Target: DUF2526 domain-containing protein, with the sequence MSHLEEVVTRVDAAIKESVIAHMNELLVELSNDPELSREDRYTQQQRLRNTIAHHGRHHQEEVEARREQLTKNGTIL

Starting antibody Fv, numbered sequentially along each chain: VH: EVQLQQSGAELVRAGSSVKMSCKASGYTFTKYLMNWVKQRPGQGLEWIGYIYPKNGYTKYNEKFKGKTTLTVDKSSSTAYMQLRSLTSEDSAVYFCARSLAILDSWAMAYWGQGTTLTVSS VL: DIQMTQTTSSLSASLGDRVTISCRASQDVKKFLNWYQQKPDGTVSLLIYYASKLHSGVPSRFSGSGSGTDYSLTISNLEQEDIATYFCQQDFSSSWTFGGGTKLEIK

Computed backbone of the complex, before any changes:
């Protein structure tokens, strides 16, 4: 397995885990990897950044959905 | 204070091999990529490859695979480039050049003075 | 490989002039574009990295700009010591490439 394949596997796993702190740690690790080209690093980092941005949007949507549900159930907020 | 001191000019016969050196000082040798660059007379610059001295990882320009071997001696802070099966096309000045910090940029910030190689038939 | 093109191979200007040297990449290099100076004695120095960042110790009359495929190096207030050949170089892909160079002469 090549180094790029190992990195892709690690990025896939981090995305599936979907923990923002762990994805941020991997972003930093990729920035220090002398065996990745800038192009390959950019590609994998962009995958992580897109997931982090989507996670933030999804969380915001969940907060709004829960607030709506609580309001329907008569909970005063 | 970063200095890269390259070995002297070489005159060699076609078909032979040569190994030139680049001695580094003024910084932590294992922390930065070391590059090699070719310049034929009156022509531009051509990247050969880099070596990461910490672990010996090498990346080559595909054009130079099979022609070139990059190595380091960490104990003497010296990088080496070997060229094999020399032809007149290998007559050039060869530079070593240290990249900036891996996190920031791989731009070649510090250059040696160059080693002139002349290949005779 | 990403080809780097400097269409102007040589350029003459007067002391005090502002000159701009162009560099075009065959594909987007995401600002991973560097500029080097080679003096007539063969000495090579880094001027600019990441399209616009000035390397330590380089005079502020040097600046870089650009994005995507189009980049430029600008030298304001040209001085005698600026006689040199200027090369762009991309370090974005796995195989780094230089432009053909622009030789600057002072009238």
């Amino acid at each position: 397995m090549s180094h790029l394949e190992e990195v892709v596997t690690r990025v896939d796993a981090a995305i599936k885990e979907s923990v923002i702190a762990h994805m941020n740690e991997l972003l930093v690790e990729l920035s220090n990897d002398p065996e990745l080209s800038r192009e390959d690093r950019y590609t994998q980092q962009q995958r992580l950044r897109n997931t982090i941005a989507h996670h933030g949007r999804h969380h915001q949507e969940e907060v709004e959905a829960r607030r709506e549900q609580l309001t329907k159930n008569g909970t005063i907020l | 204070e970063v200095q890269l001191q390259q070995s002297g000019a070489e005159l060699v016969r076609a078909g032979s091999s040569v190994k030139m050196s680049c001695k580094a000082s003024g910084y932590t040798f294992t922390k930065y990529l070391m590059n090699w660059v070719k310049q034929r007379p009156g022509q531009g610059l051509e990247w050969i490859g880099y070596i990461y001295p910490k672990n010996g990882y090498t990346k080559y320009n595909e054009k130079f695979k099979g022609k070139t071997t990059l190595t380091v001696d960490k104990s003497s802070s010296t990088a080496y480039m070997q060229l094999r099966s020399l032809t007149s096309e290998d007559s050039a000045v060869y530079f070593c050049a240290r990249s900036l910090a891996i996190l920031d940029s791989w731009a070649m910030a510090y250059w040696g003075q160059g080693t002139t190689l002349t290949v005779s038939s | 490989d990403i080809q780097m093109t400097q269409t102007t191979s040589s350029l003459s200007a007067s002391l005090g002039d502002r000159v701009t040297i162009s560099c075009r990449a065959s594909q987007d290099v995401k600002k991973f574009l560097n500029w080097y100076q080679q003096k007539p004695d063969g000495t090579v120095s880094l001027l600019i990295y990441y399209a616009s960042k000035l390397h330590s110790g380089v005079p502020s009359r040097f600046s870089g700009s650009g994005s995507g495929t189009d980049y430029s190096l600008t030298i304001s207030n040209l001085e005698q010591e600026d006689i040199a050949t200027y090369f762009c170089q991309q370090d974005f892909s796995s195989s780094w490439t230089f432009g053909g160079g622009t030789k600057l002469e002072i009238k």

All structures and binding effects here were predicted; nothing was measured.

## Variant 1

Our calculations indicated that VH Y50W + Y52I + I102Q strongly disfavored complex formation. In the starting design, VH Y50 hydrogen-bonded to the backbone of target P34, VH Y52 rested against that proline, and VH I102 touched target N32 and P34. The variant could not be placed reliably, perhaps because so much changed around one loop.

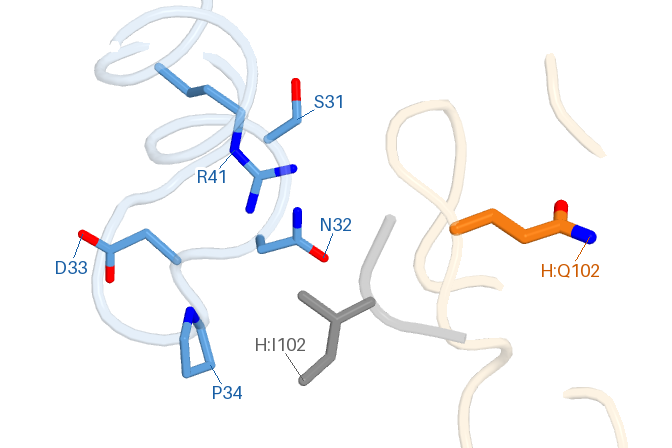
VH I102Q overlaid on the earlier pose near target N32 and P34, with the old side chain gray, the new one orange and target residues blue. Throughout, dashed lines are the polar contacts of just the one model drawn; some don't hold up in repeat predictions, and the text doesn't count them.

## Variant 2

With VH L33I + W106Y in place, predicted binding was worse. VH L33 had only grazed target P34, while VH W106 lay against target P34 and R38. No dependable pose emerged, and neither mutation could be singled out.

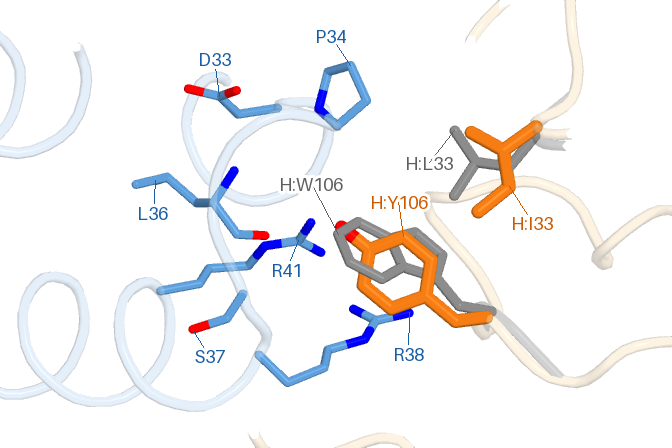
VH L33I + W106Y overlaid on the earlier pose near target P34 and R38.

## Variant 3

According to the prediction, VL D91E + F92W made the binder better at holding the target. VL D91 had scarcely reached target R38, but glutamate, one methylene longer, formed a salt bridge with it. VL W92 kept the backbone hydrogen bonds and packing with target R38 and E39, and its larger ring also reached target Y42. Either could have helped, and the pair became the current lead.

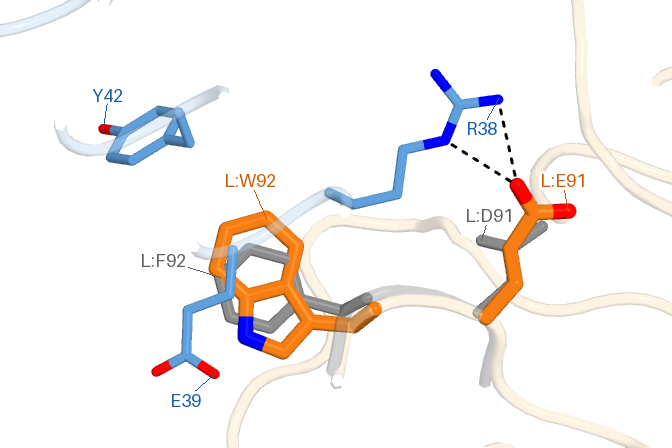
VL D91E + F92W beside target R38, E39 and Y42.

## Variant 4

VH D104Y weakened predicted binding. VH D104 had made a backbone hydrogen bond to target R38, whereas tyrosine hardly met that residue. The substitution may have shifted this CDR-H3 backbone.

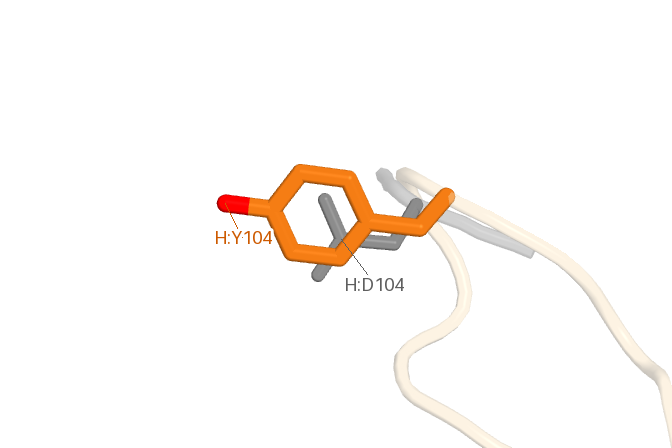
VH D104Y, with no target residue near enough to draw.

## Variant 5

Our calculations indicated that VH W106Y favored complex formation. Tyrosine gave up packing on target P34 but stayed against target R38, and it hydrogen-bonded to target R41 and the backbone of target D33 and L36. The backbone bond to target R38 also moved from VH D104 to VH I102.

The hydroxyl probably suited this polar spot, and the variant became the current lead. The result cast suspicion on VH L33I in variant 2, although the VL background differed.

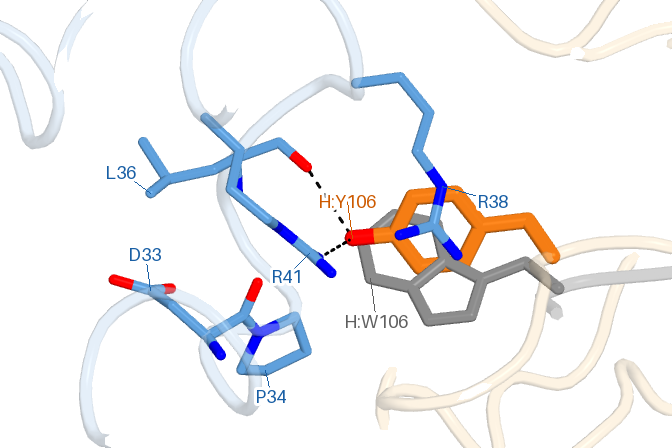
VH W106Y among target D33, L36, R38 and R41.

## Variant 6

Carrying VH Y50H + D104L and VL S93Q, the binder was expected to bind far worse. VH D104 and VL S93 had been marginal contacts, leaving the hydrogen bond from VH Y50 to target P34 as the likeliest casualty. Without a trustworthy pose, that remained a guess.

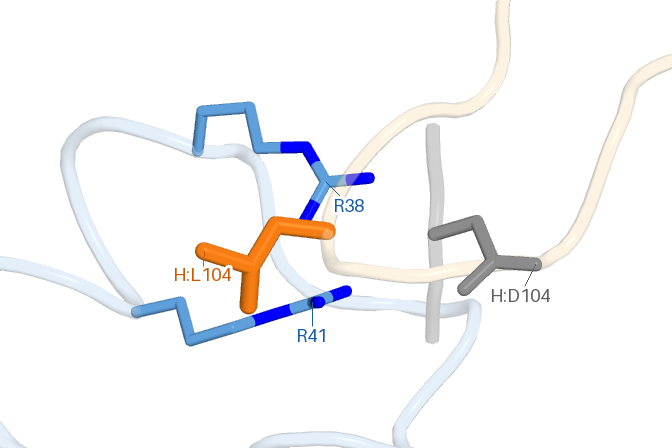
VH D104L overlaid on the earlier pose near target R38 and R41.

## Variant 7

According to the prediction, VH L103M improved the hold on the target. Leucine and methionine both sat against target S31, so the contacts offered no clear explanation. The flexible, unbranched chain may simply have fitted better. It joined the current lead.

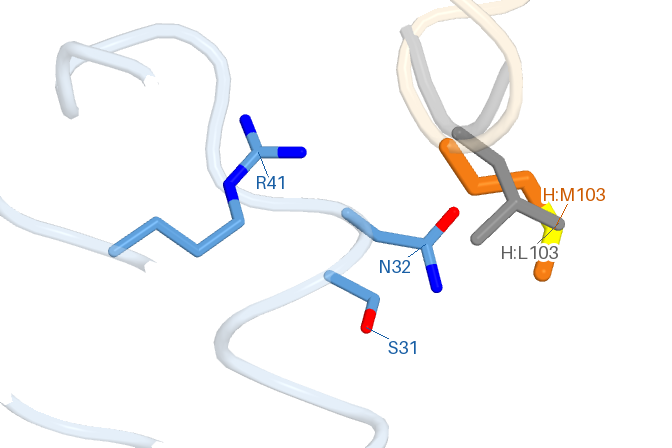
VH L103M near target S31, N32 and R41.

## Variant 8

VH Y50R + I102F with VL S94P sharply weakened predicted binding. VH Y50 had bonded to target P34, VH I102 had contacted target N32, P34 and R38, and VL S94 had brushed target S37. The new pose was too uncertain to separate the effects of added charge, bulk and backbone rigidity.

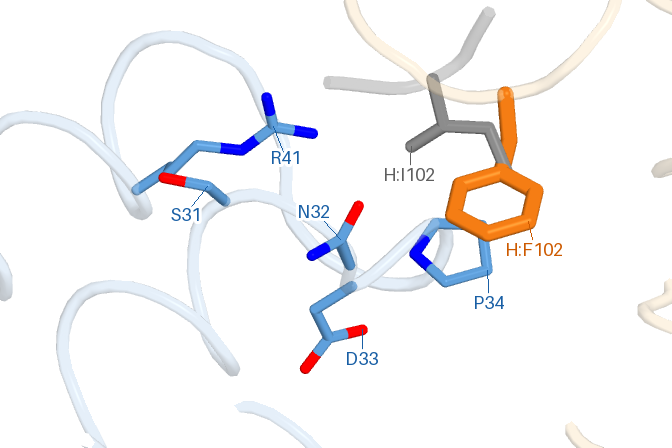
VH I102F near target S31, N32 and P34.

## Variant 9

Our calculations indicated that VH I102G + D104Y + Y106W favored complex formation. Glycine surrendered the isoleucine's packing and its backbone bond to target R38, while position 104 stayed peripheral. The restored VH W106 traded tyrosine's hydrogen bonds for packing across target N32, D33, P34 and R41. VH Y57 also gained contact with target P34, and VL F32 with target Y42.

Glycine may have let the loop settle around the larger ring, though no mutation was isolated. VH D104Y had hurt on its own and tyrosine had previously won at 106, so context evidently mattered. All three entered the current lead.

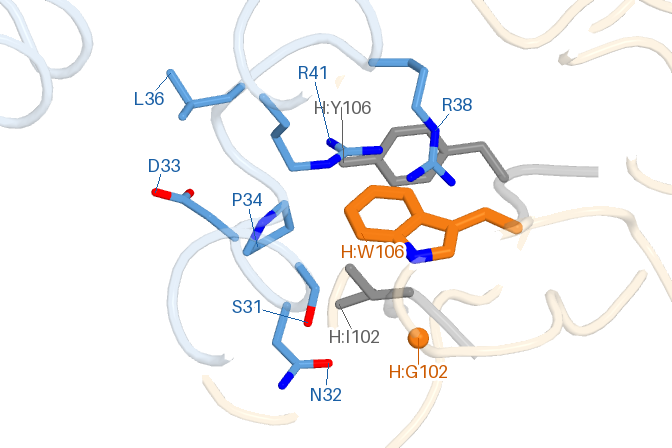
VH I102G + Y106W near target N32, D33, P34 and R41.

## Variant 10

With VH Y50S in place, the modelled binding was much poorer, and the complex had no reliable pose. Serine kept a hydroxyl but was probably far too short to reach the target P34 backbone as tyrosine had.

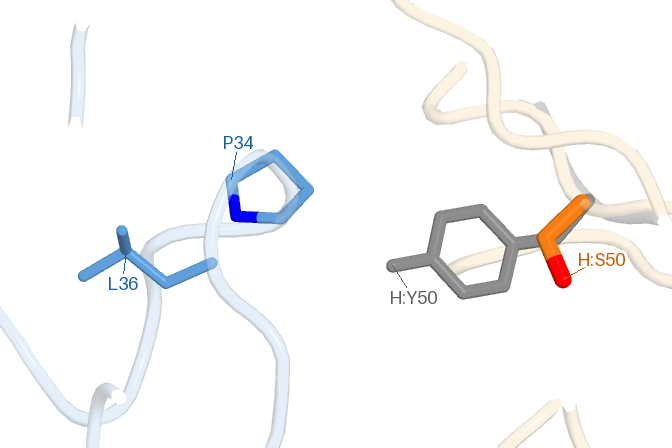
VH Y50S overlaid on the earlier pose near target P34 and L36.

## Variant 11

According to the prediction, VL E91N + W92F made the binder far worse at holding the target. Neutral VL N91 lost the salt bridge to target R38, and VL F32 lost contact with target Y42. VL F92 preserved the tryptophan's contacts with target R38, E39 and Y42, which pointed toward position 91 as the main cause.

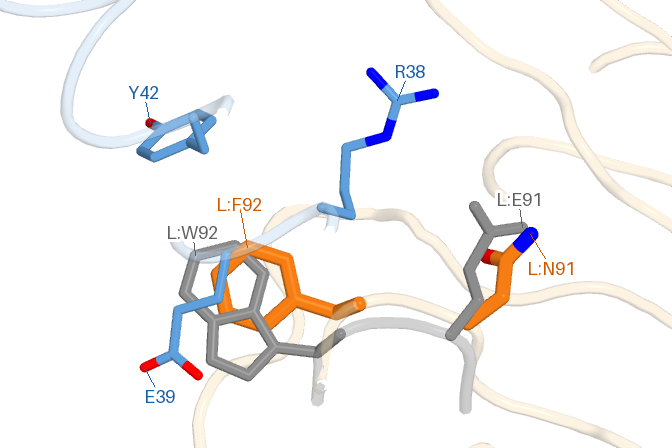
VL E91N + W92F beside target R38, E39 and Y42.

## Variant 12

VL W92H greatly weakened predicted binding. Histidine only skimmed target R38, losing the packing and backbone bonds that tryptophan had made, and the pose shifted. The hydrogen bonds from VH Y50 to target P34 and from the VH M103 backbone to target R38 disappeared, as did VL F32's contact with target Y42.

New VH contacts with target N32 and P34 did not compensate. A smaller, more polar ring apparently could not anchor this site.

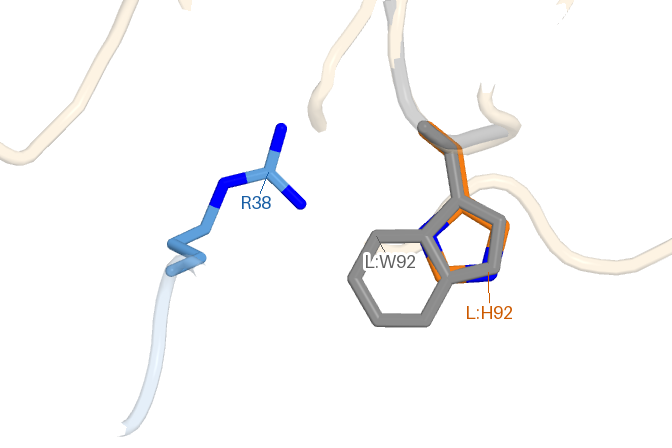
VL W92H near target R38, with the old binder overlaid on the new pose.

## Variant 13

Our calculations indicated that VH Y104R was roughly neutral toward complex formation. Both residues made only slight contact with target R38, which probably explained the tolerance. The current lead kept tyrosine.

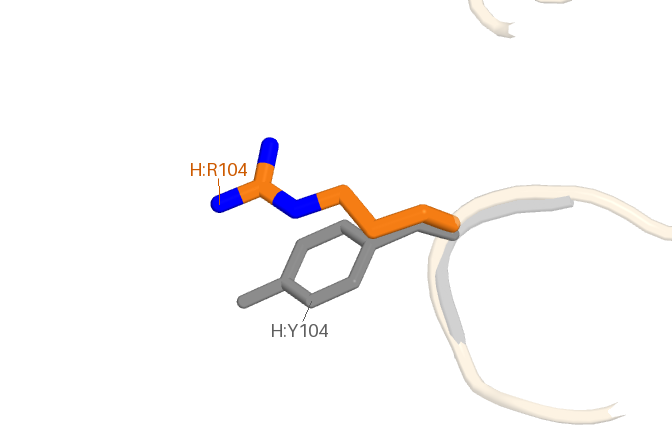
VH Y104R, with no target residue near enough to draw.

## Variant 14

With VL E91D + S93T, the binder was expected to bind much worse. VL T93 remained at the fringe, near target S37 and E39, while VL D91 lost the salt bridge to target R38. Aspartate retained the negative charge, so reach seemed to matter too, although threonine's share was not tested separately.

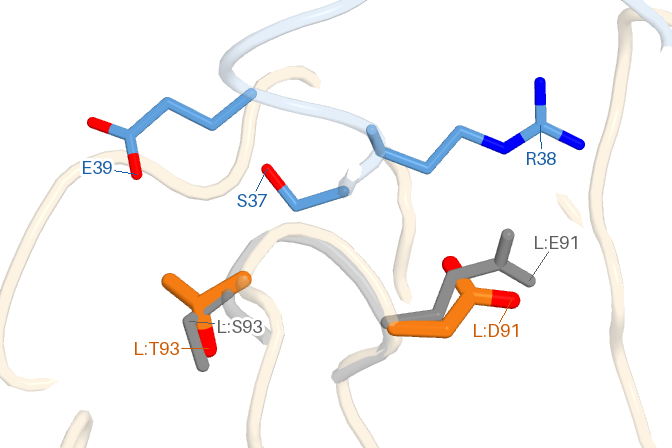
VL E91D + S93T near target S37, R38 and E39, with the old binder overlaid on the new pose.

## Variant 15

According to the prediction, VH Y52L and VL F32G together left a far weaker hold on the target. Leucine hardly touched target P34, where VH Y52 had packed, and glycine removed the VL ring that lay against target R38 and Y42. The backbone bond to target R38 passed from VH M103 to VH Y104. Losing either aromatic surface could have been costly.

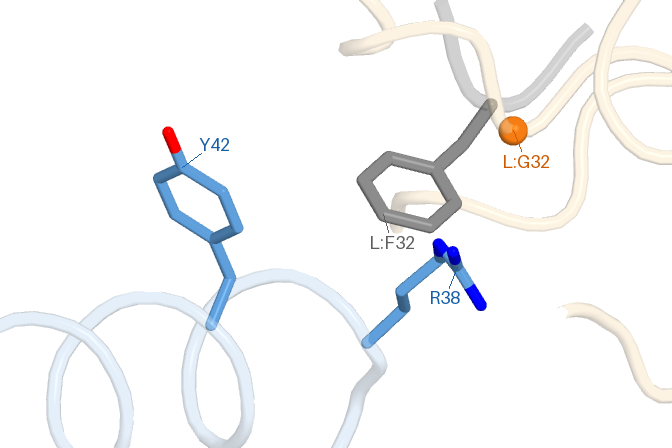
VL F32G near target R38 and Y42.

## Variant 16

VH Y50W + Y57D + G102S severely weakened predicted binding, with no credible pose. The mutations removed VH Y50's hydroxyl, replaced the VH Y57 ring that covered target P34 and E35, and added a side chain at VH 102. Aspartate might also have been repelled by target E35.

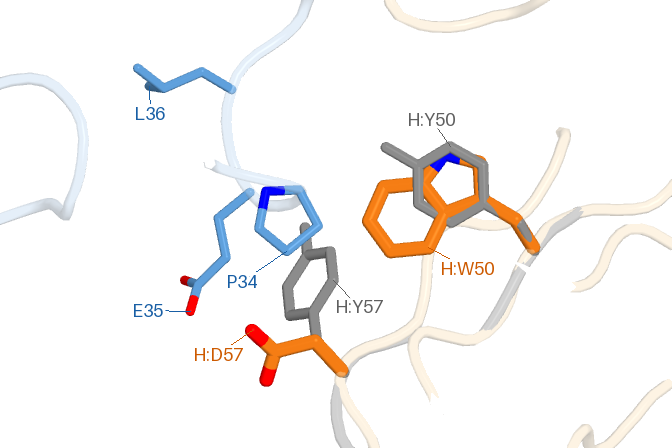
VH Y50W + Y57D overlaid on the earlier pose near target P34, E35 and L36.

## Variant 17

Our calculations indicated that VH Y50W alone strongly disfavored complex formation, again leaving the pose unresolved. Tryptophan was aromatic but bulkier, and it lacked the hydroxyl that bonded to the target P34 backbone. Together with the serine result, this suggested that the site needed tyrosine's particular combination of length and hydrogen bonding.

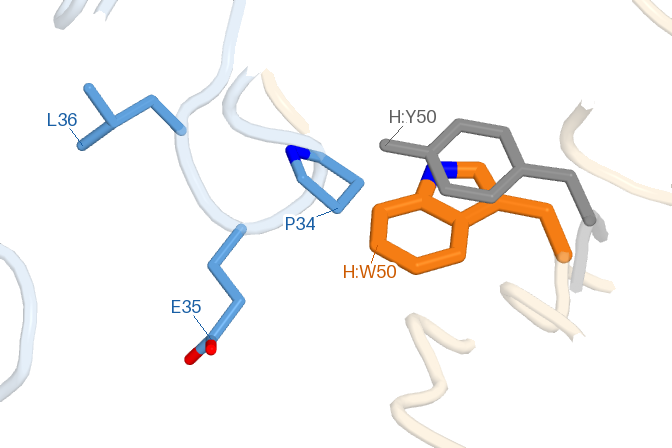
VH Y50W near target P34, E35 and L36.

## What the predictions favor

The best design was variant 9, which carried VH I102G + L103M + D104Y and VL D91E + F92W. It had a confidently modelled interface and was predicted to bind far better than the start.

Its sequence: VH: EVQLQQSGAELVRAGSSVKMSCKASGYTFTKYLMNWVKQRPGQGLEWIGYIYPKNGYTKYNEKFKGKTTLTVDKSSSTAYMQLRSLTSEDSAVYFCARSLAGMYSWAMAYWGQGTTLTVSS VL: DIQMTQTTSSLSASLGDRVTISCRASQDVKKFLNWYQQKPDGTVSLLIYYASKLHSGVPSRFSGSGSGTDYSLTISNLEQEDIATYFCQQEWSSSWTFGGGTKLEIK

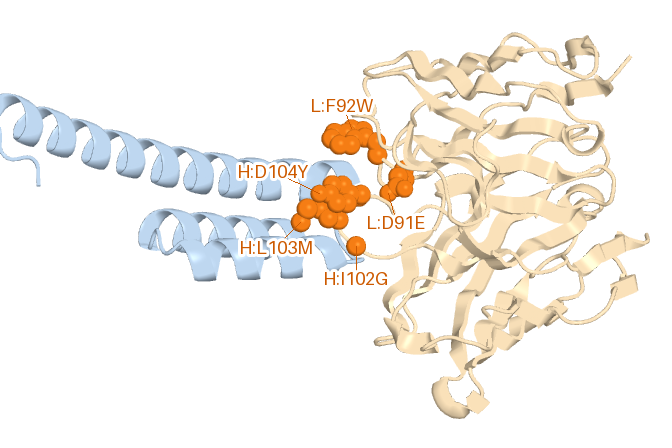
The final complex, with the target pale blue, the binder pale orange and side chains that differ from the start as orange spheres.

Around the target's P34 loop, the predictions favor aromatic side chains: VH Y50 to bond with the backbone, and VH Y52, Y57 and W106 to pack. On the neighboring helix, they favor VL E91 for a salt bridge to target R38, with VL F32 and W92 covering target R38 and Y42. Backbone hydrogen bonds from VL W92 and VH M103 complete the grip on that helix.

CDR-H3 allows more choice. Methionine is preferred over leucine at VH 103, and VH 104 accepts tyrosine or arginine in the final background. At VH 106, tyrosine did well alongside I102, and tryptophan alongside G102 and Y104.

The predictions argue against replacing VH Y50 or putting histidine at VL 92. On evidence from combined mutations, they also discourage shortening or neutralizing VL E91 and stripping the rings from VH 52, VH 57 or VL 32.